Q: Which surface of this DUF3558 domain-containing protein from Mycobacteroides does the nanobody cover?

Target: MTSLRAACALTLAITCASCGQPDRPEPVASEAPTSALAPLDLGRSDGTTFDPCHAFTPSELRNWGLTPQQVYAVGGVNTGLRGCEWESASNTEIWNLNMFVSNVTVQSMWDKGEKKIAVAGVDAAQHQEPEMCVVTLPAQRSSVSVNLGGDSGRAGIDLCAKAVEIAKGTLPKIPK

Starting nanobody: EVQLVESGGGLVQAGGSLRLSCVASGIDFASEYFAWYRQPPGNERDWVATIKDDKIIYADSVKGRFTVSRDNAKNTLYLQMNSLEPEDTATYYCWDRNLLIWGQGTLVTVSS

Modelled complex:
């Protein structure tokens, strides 16, 4: 007899959802294989632990031609977009890098007609406009965009080639 | 919920005008970068115009006929289309650069 219950308090998953409050990272993202069946909320950016704002050393940023100081930082896991911006270090090649995490997936970008490319053997998406190139990498259940923009023809570089270069350097930093 | 919703499409005679709207929700509209695209029936999606910061860039095929504007208080992006031609027949989409999301589209048909 006996129904012993077990009501082990199943508080953790919901508590982590309420940790959508700003003081806690989302430690259970790796434990959500069953939630992979449901789409993530595009109003959040919580499908990866990757942090673009702290992933690179000043030397790595300078090697790409960027000043190492961030000029812009936005968001957290509880907003639809999080990441940072850097400016080119040149006075004659004027461009910037925005590196952002969102819950938009690379698969969904391909489904909407974005170009499929390979970056160091990883399937990625590319979106190109006259003054912009975006290379988007898979990152756990999220994506990381390497988003380069020019200014009125003053970039002076091949934005898509540079975006691929930065994406190659970003891949080893993205958690599995 | 984060989404983009286009409206204002319809049937119009050649030489006519339409204004499309794209209402954004769940995002900080004033700081986002947007583009208009169109997909003619049976063809690939074509770039129409981009708003980047306070600059607007148009495709050559629409320059002088189409005007992009926005109303930050209403979270709305507009595409004013004048001097419409049958070749402008397409489903028109707005796109958010930073979030990489699309609206569902609004159909514009230009009859001769």

A: It covers a stretch of strands, neighbouring loops and a helix. The target offers hydrophobic side chains, including Leu81, Met109 and Val134, beside polar His127 and Glu129. Numbering is sequential along each chain, with no antibody scheme. All structures and binding changes here are computed, and none is confirmed by measurement.

Q: The binder's Leu99, in CDR3, packs against the target's Leu81. Would L99T tighten or loosen the grip?

A: Loosen it, the predictions say, so Leu99 stays. No reliable pose emerges. Smaller, more polar threonine probably covers that hydrophobic neighbour poorly.

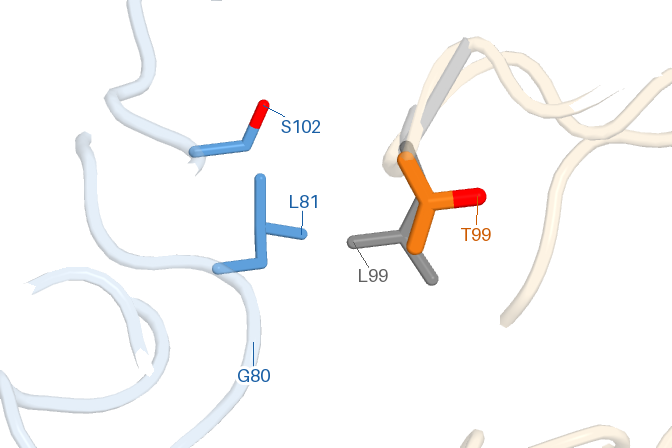
L99T near the target's Gly80, Leu81 and Ser102, with the old side chain gray, the new one orange and target residues blue. Only one of the repeated predictions is pictured each time, with dashes for its possible hydrogen bonds; the description keeps to bonds found in a majority of the models.

Q: D53G+L99I changes that leucine and CDR2's Asp53, which has no steady target contact. Where does this variant stand?

A: Ahead in predicted binding, becoming the best design so far. Ile99 still packs on the target's Leu81, while Gly53 makes no lasting contact. The pose shifts, and the binder's Arg97 trades a hydrogen bond to the target's Asn147 for a salt bridge with Glu129. This variant alone cannot separate the swaps.

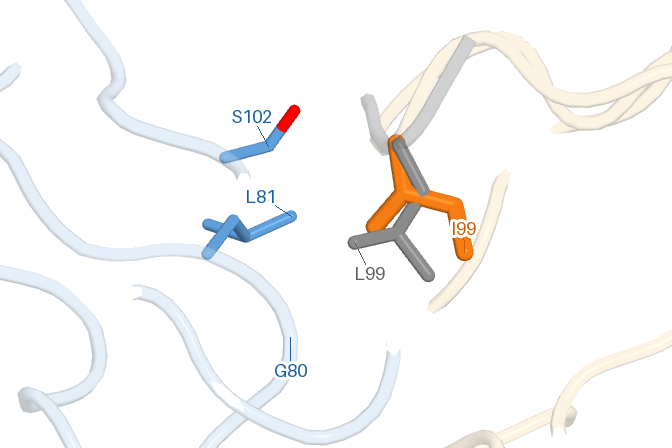
L99I near the target's Gly80, Leu81 and Ser102.

Q: Glu32, in CDR1, grazes the target's Leu81. Is binding preserved with E32G?

A: No, it is predicted to fall, so Glu32 stays. Glycine loses that light touch and may make the loop too flexible.

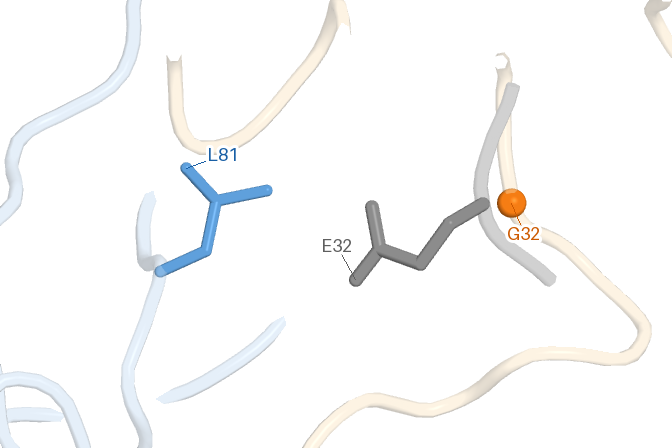
E32G near the target's Leu81.

Q: G53D restores aspartate where the binder's Gly53 makes no steady contact. Would binding be unaffected?

A: No, predicted binding rises, and the swap is kept. Asp53 makes no steady contact either, so contacts don't explain it. Only L99I now differs from the start, which credits isoleucine with the earlier gain.

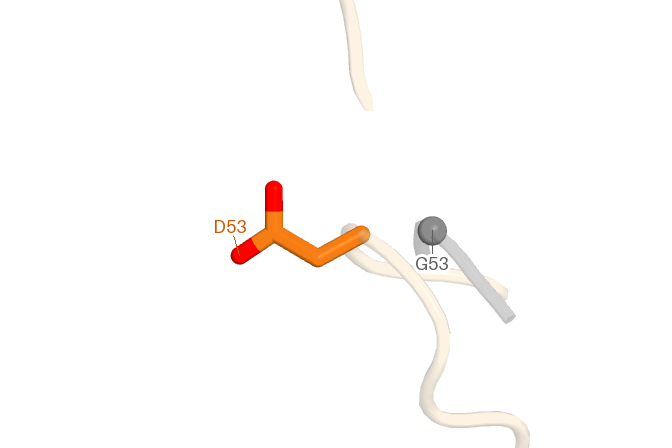
G53D, with no target residue close enough to draw.

Q: CDR3's Leu100 rests against the target's Met109. Does L100I weaken the interaction?

A: Yes, greatly in the prediction, and it is dropped. The complex has no dependable pose. Isoleucine is similarly hydrophobic but branches nearer the backbone, suggesting that shape matters here.

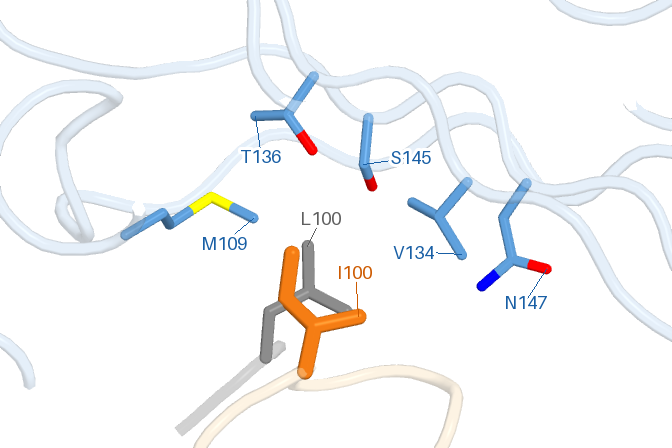
L100I near the target's Met109 and Val134.

Q: CDR1's Ala35 brushes the target's Glu129, and the binder's Ile99 packs on Leu81. Does A35H+I99F outperform the best design so far?

A: No, it is predicted to do far worse and is discarded. Phe99 meets the target's Gly80 and Leu81, but His35 finds no steady partner. The pose shifts: the binder's Arg97 gains hydrogen bonds to the target's Asn96 and Asn147, while Trp47 loses its packing on Glu129 and Pro130, and Thr50 its bond to Glu129. Either larger side chain could be responsible.

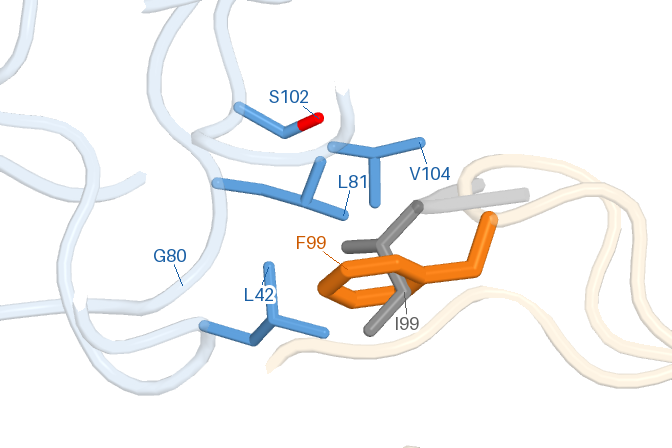
I99F near the target's Gly80, Leu81 and Val104.

Q: CDR3's Trp95 lies against the target's His127. Would W95S strengthen or loosen the hold?

A: Loosen it sharply, by prediction, so tryptophan remains. The binder's placement becomes uncertain, probably because serine cannot replace the broad ring against the histidine.

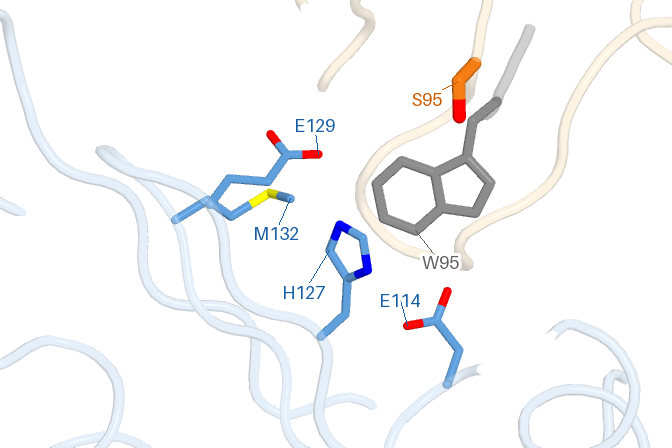
W95S near the target's His127, Glu129 and Met132.

Q: In CDR3, Ile99 packs on the target's Leu81, while Ile101 skims Leu42 and Val104. Where does I99F+I101Y stand?

A: Far behind in predicted binding, with no trustworthy pose, so both isoleucines stay. The aromatic rings may crowd the interface, though neither can be blamed individually.

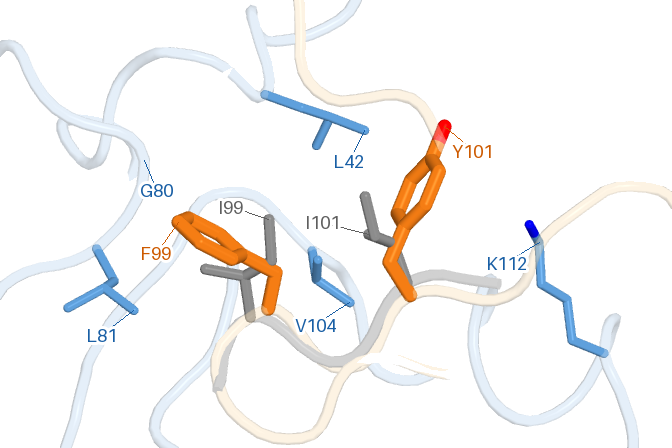
I99F+I101Y near the target's Leu42, Leu81 and Val104.

Q: Does binding survive E32H, at the binder glutamate that grazes the target's Leu81?

A: It survives and is predicted to improve, so His32 is carried forward. It too only grazes Leu81, while the binder's Ile99 moves its packing from Leu81 to Gly80. Perhaps a mostly uncharged side chain suits this hydrophobic edge, provided it has the substance glycine lacks.

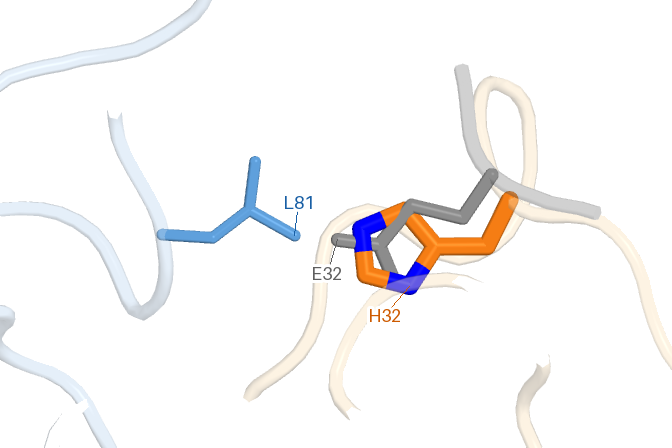
E32H near the target's Leu81.

Q: The binder's Leu100 now packs on the target's Met109 and Val134. Would L100N leave binding unchanged?

A: No, computed binding drops steeply, so leucine stays. No convincing pose appears. Asparagine roughly resembles leucine in shape but is polar; together with L100I, this suggests the site needs both leucine's shape and its hydrophobicity.

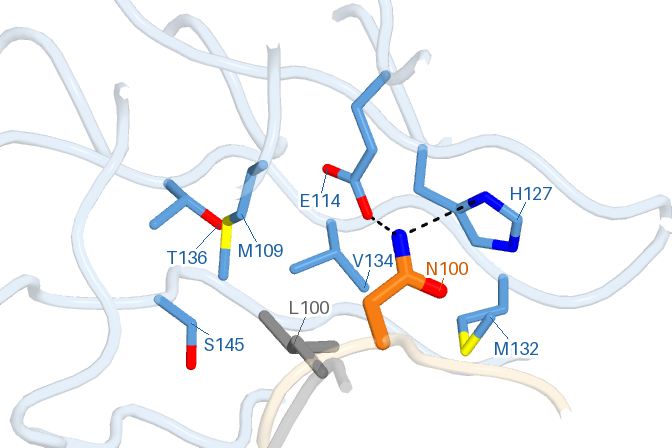
L100N near the target's Met109 and Val134.

Q: Does A35H alone, replacing the binder alanine that brushes the target's Glu129, weaken the interaction?

A: Yes, severely in the model, and it is rejected. The pose is unresolved, and there may be too little room for a ring. This swap could thus account for the A35H+I99F result without phenylalanine contributing.

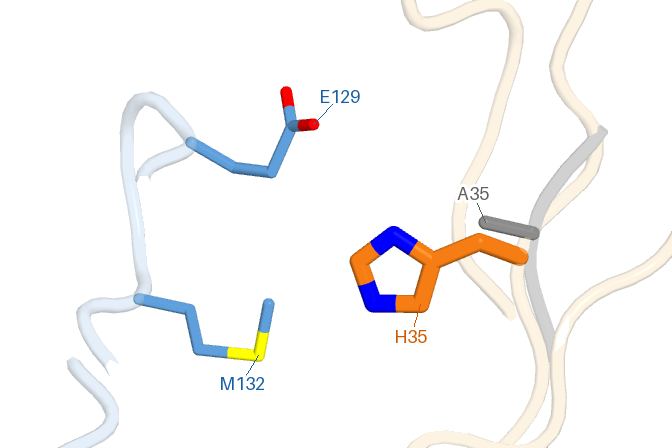
A35H near the target's Glu129 and Met132.

Q: CDR3's Asn98 lightly touches the target's Leu81 and Phe100. Does N98S beat the best design so far?

A: No, predicted binding is on par, and Asn98 stays. Serine keeps those light touches. The binder's Ile99 gains packing on Leu81 and Leu100 on Phe100, while Trp95 loses the target's Met132 and Arg97 its backbone hydrogen bond to Asn147. These changes may cancel.

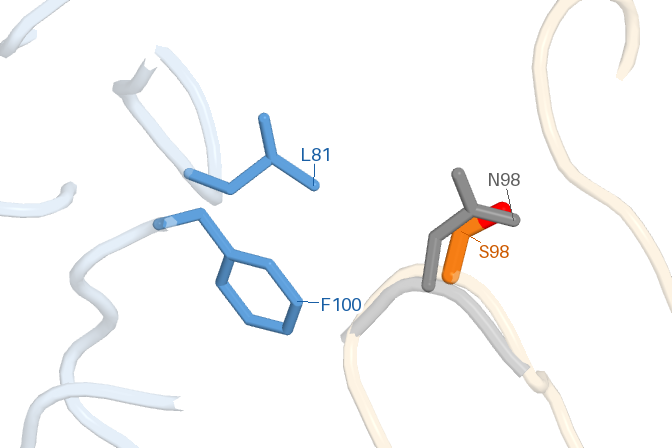
N98S near the target's Leu81 and Phe100.

Q: The binder's Ile99 sits against the target's Gly80. Would I99P tighten or loosen the grip?

A: Loosen it greatly, as modelled, so it is dropped. The pose shifts, with Pro99 on the target's Val104 and the binder's Asn98 on Leu81. Arg97 loses its salt bridge to the target's Glu129 and its backbone bond to Asn147. Proline's constrained backbone probably distorts CDR3.

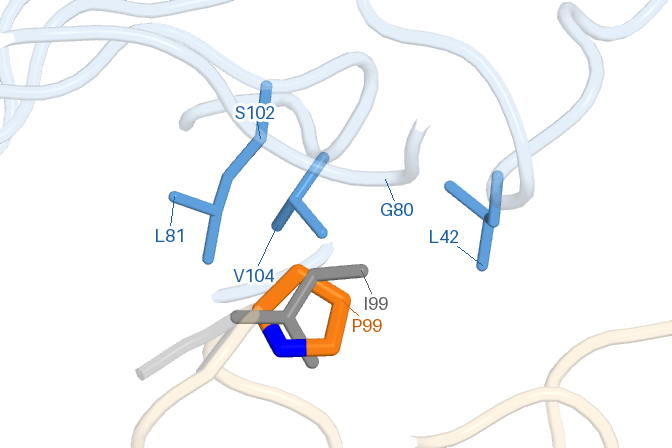
I99P near the target's Gly80, Leu81 and Val104.

Q: How does N98V compare, replacing the binder asparagine that skims the target's Leu81 and Phe100?

A: About level in predicted binding, so it isn't adopted. Valine packs against both, but the binder's Trp95 loses the target's Met132. As with serine, the position seems tolerant.

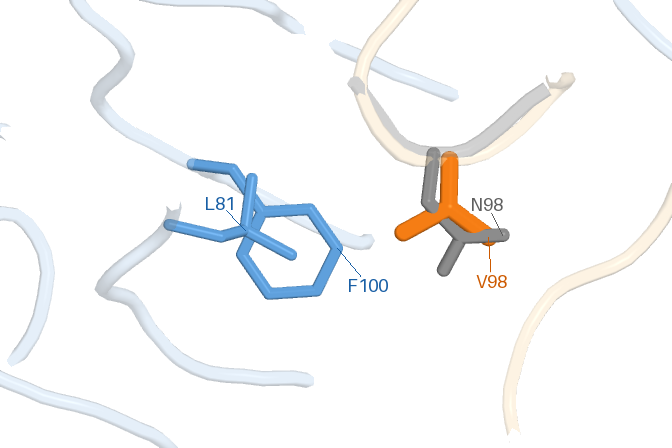
N98V near the target's Leu81 and Phe100.

Q: CDR1's Tyr33 has no lasting contact with the target. Is binding preserved with Y33S?

A: Preserved and improved, by prediction, making this the best design so far. Ser33 has no steady contact either, but the binder's Ile99 regains packing on the target's Leu81. Removing the ring may let the loops settle, an indirect effect at most.

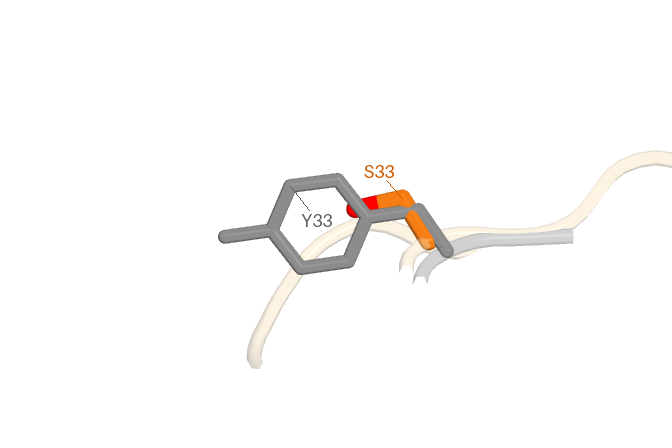
Y33S, with no target residue close enough to draw.

Q: CDR2's Thr50 hydrogen-bonds to the target's Glu129. Would T50I leave binding unaffected?

A: Yes, essentially, in the prediction, and Thr50 stays. Isoleucine packs on Glu129 and Pro130, perhaps offsetting the lost bond. The binder's Lys52 gains a hydrogen bond to the target's Gly150 backbone, while Trp47 loses its packing on Glu129.

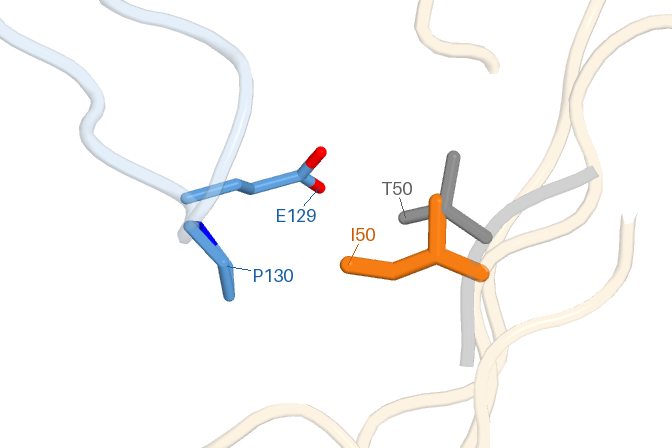
T50I near the target's Glu129 and Pro130.

Q: T50Q+L100W replaces that threonine and the binder leucine lying on the target's Met109 and Val134. Does it weaken the interaction?

A: Yes, predicted binding falls a long way, and neither swap is kept. Gln50 only brushes the target's Glu129 and Pro130. Trp100 spreads across Val104, Met109, Glu114 and His127, with a backbone hydrogen bond to Lys112. New contacts form with the target's Thr79 and Glu85, but the binder's Arg45 loses its bond to Lys112, Arg97 its bond to Asn147, and Ile99 its packing on Leu81. Tryptophan may displace useful contacts, though glutamine could share the blame.

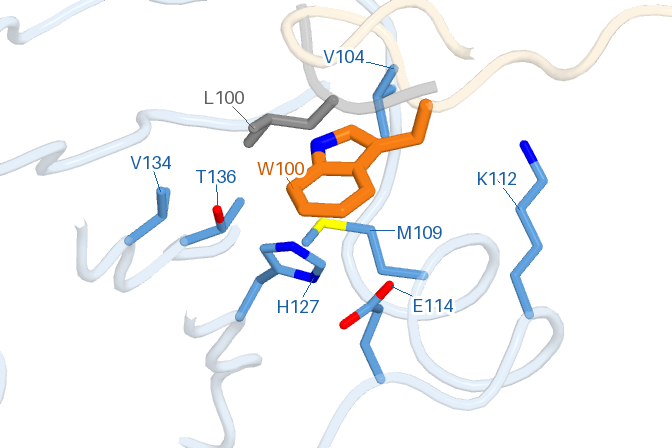
L100W near the target's Val104, Met109, Glu114 and His127.

Q: CDR2's Lys52 lightly touches the target's Asn96 and Gly150. Does K52Y outperform the best design so far?

A: No, it underperforms in the prediction, so lysine stays. Tyrosine merely skims the target's Glu131 and Gly150. Losing a positive charge near acidic residues may matter, but these faint contacts don't settle it.

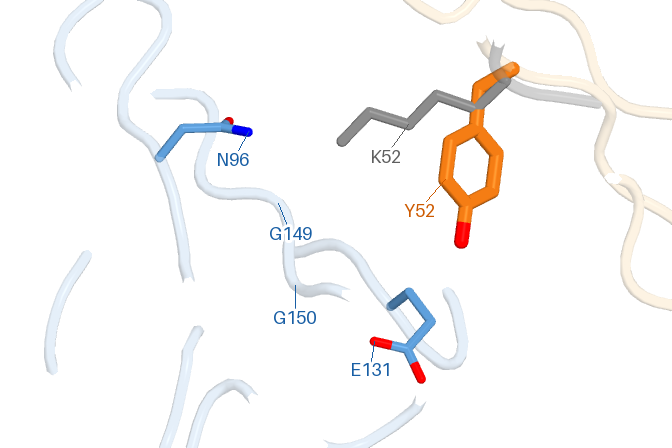
K52Y near the target's Asn96, Glu131 and Gly150.

Q: Which design is best overall?

A: The one carrying E32H+Y33S+L99I, which has a confidently modelled interface and is predicted to bind far better than the start.

Final nanobody: EVQLVESGGGLVQAGGSLRLSCVASGIDFASHSFAWYRQPPGNERDWVATIKDDKIIYADSVKGRFTVSRDNAKNTLYLQMNSLEPEDTATYYCWDRNILIWGQGTLVTVSS

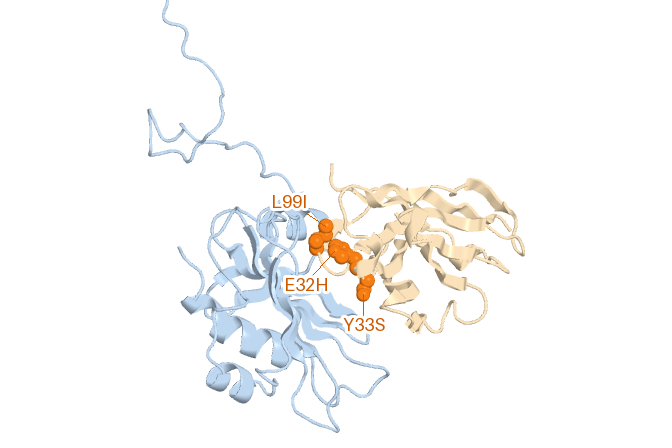
The final complex, with the target pale blue, the binder pale orange and side chains differing from the start as orange spheres.

Q: What does this target want from a binder?

A: The predictions favor a closely fitted hydrophobic CDR3: Trp95 on the target's His127, Ile99 on Gly80 and Leu81, and Leu100 on Met109 and Val134. The target's Glu129 takes a salt bridge from the binder's Arg97 and hydrogen bonds from Tyr37 and Thr50. The binder's Trp47 and Trp102 add packing, and its Lys55 pairs with the target's Asp151, though no variant probes these.

Around that core, the predictions favor binder residues His32, Ser33, Ala35, Lys52 and Asp53, while tolerating serine or valine at 98 and isoleucine at 50. They argue against shrinking Trp95, replacing Leu100 even with isoleucine, threonine or proline at 99, glycine at 32 and histidine at 35. Added aromatic bulk in CDR3 also looks unfavorable, though it appears only in paired swaps.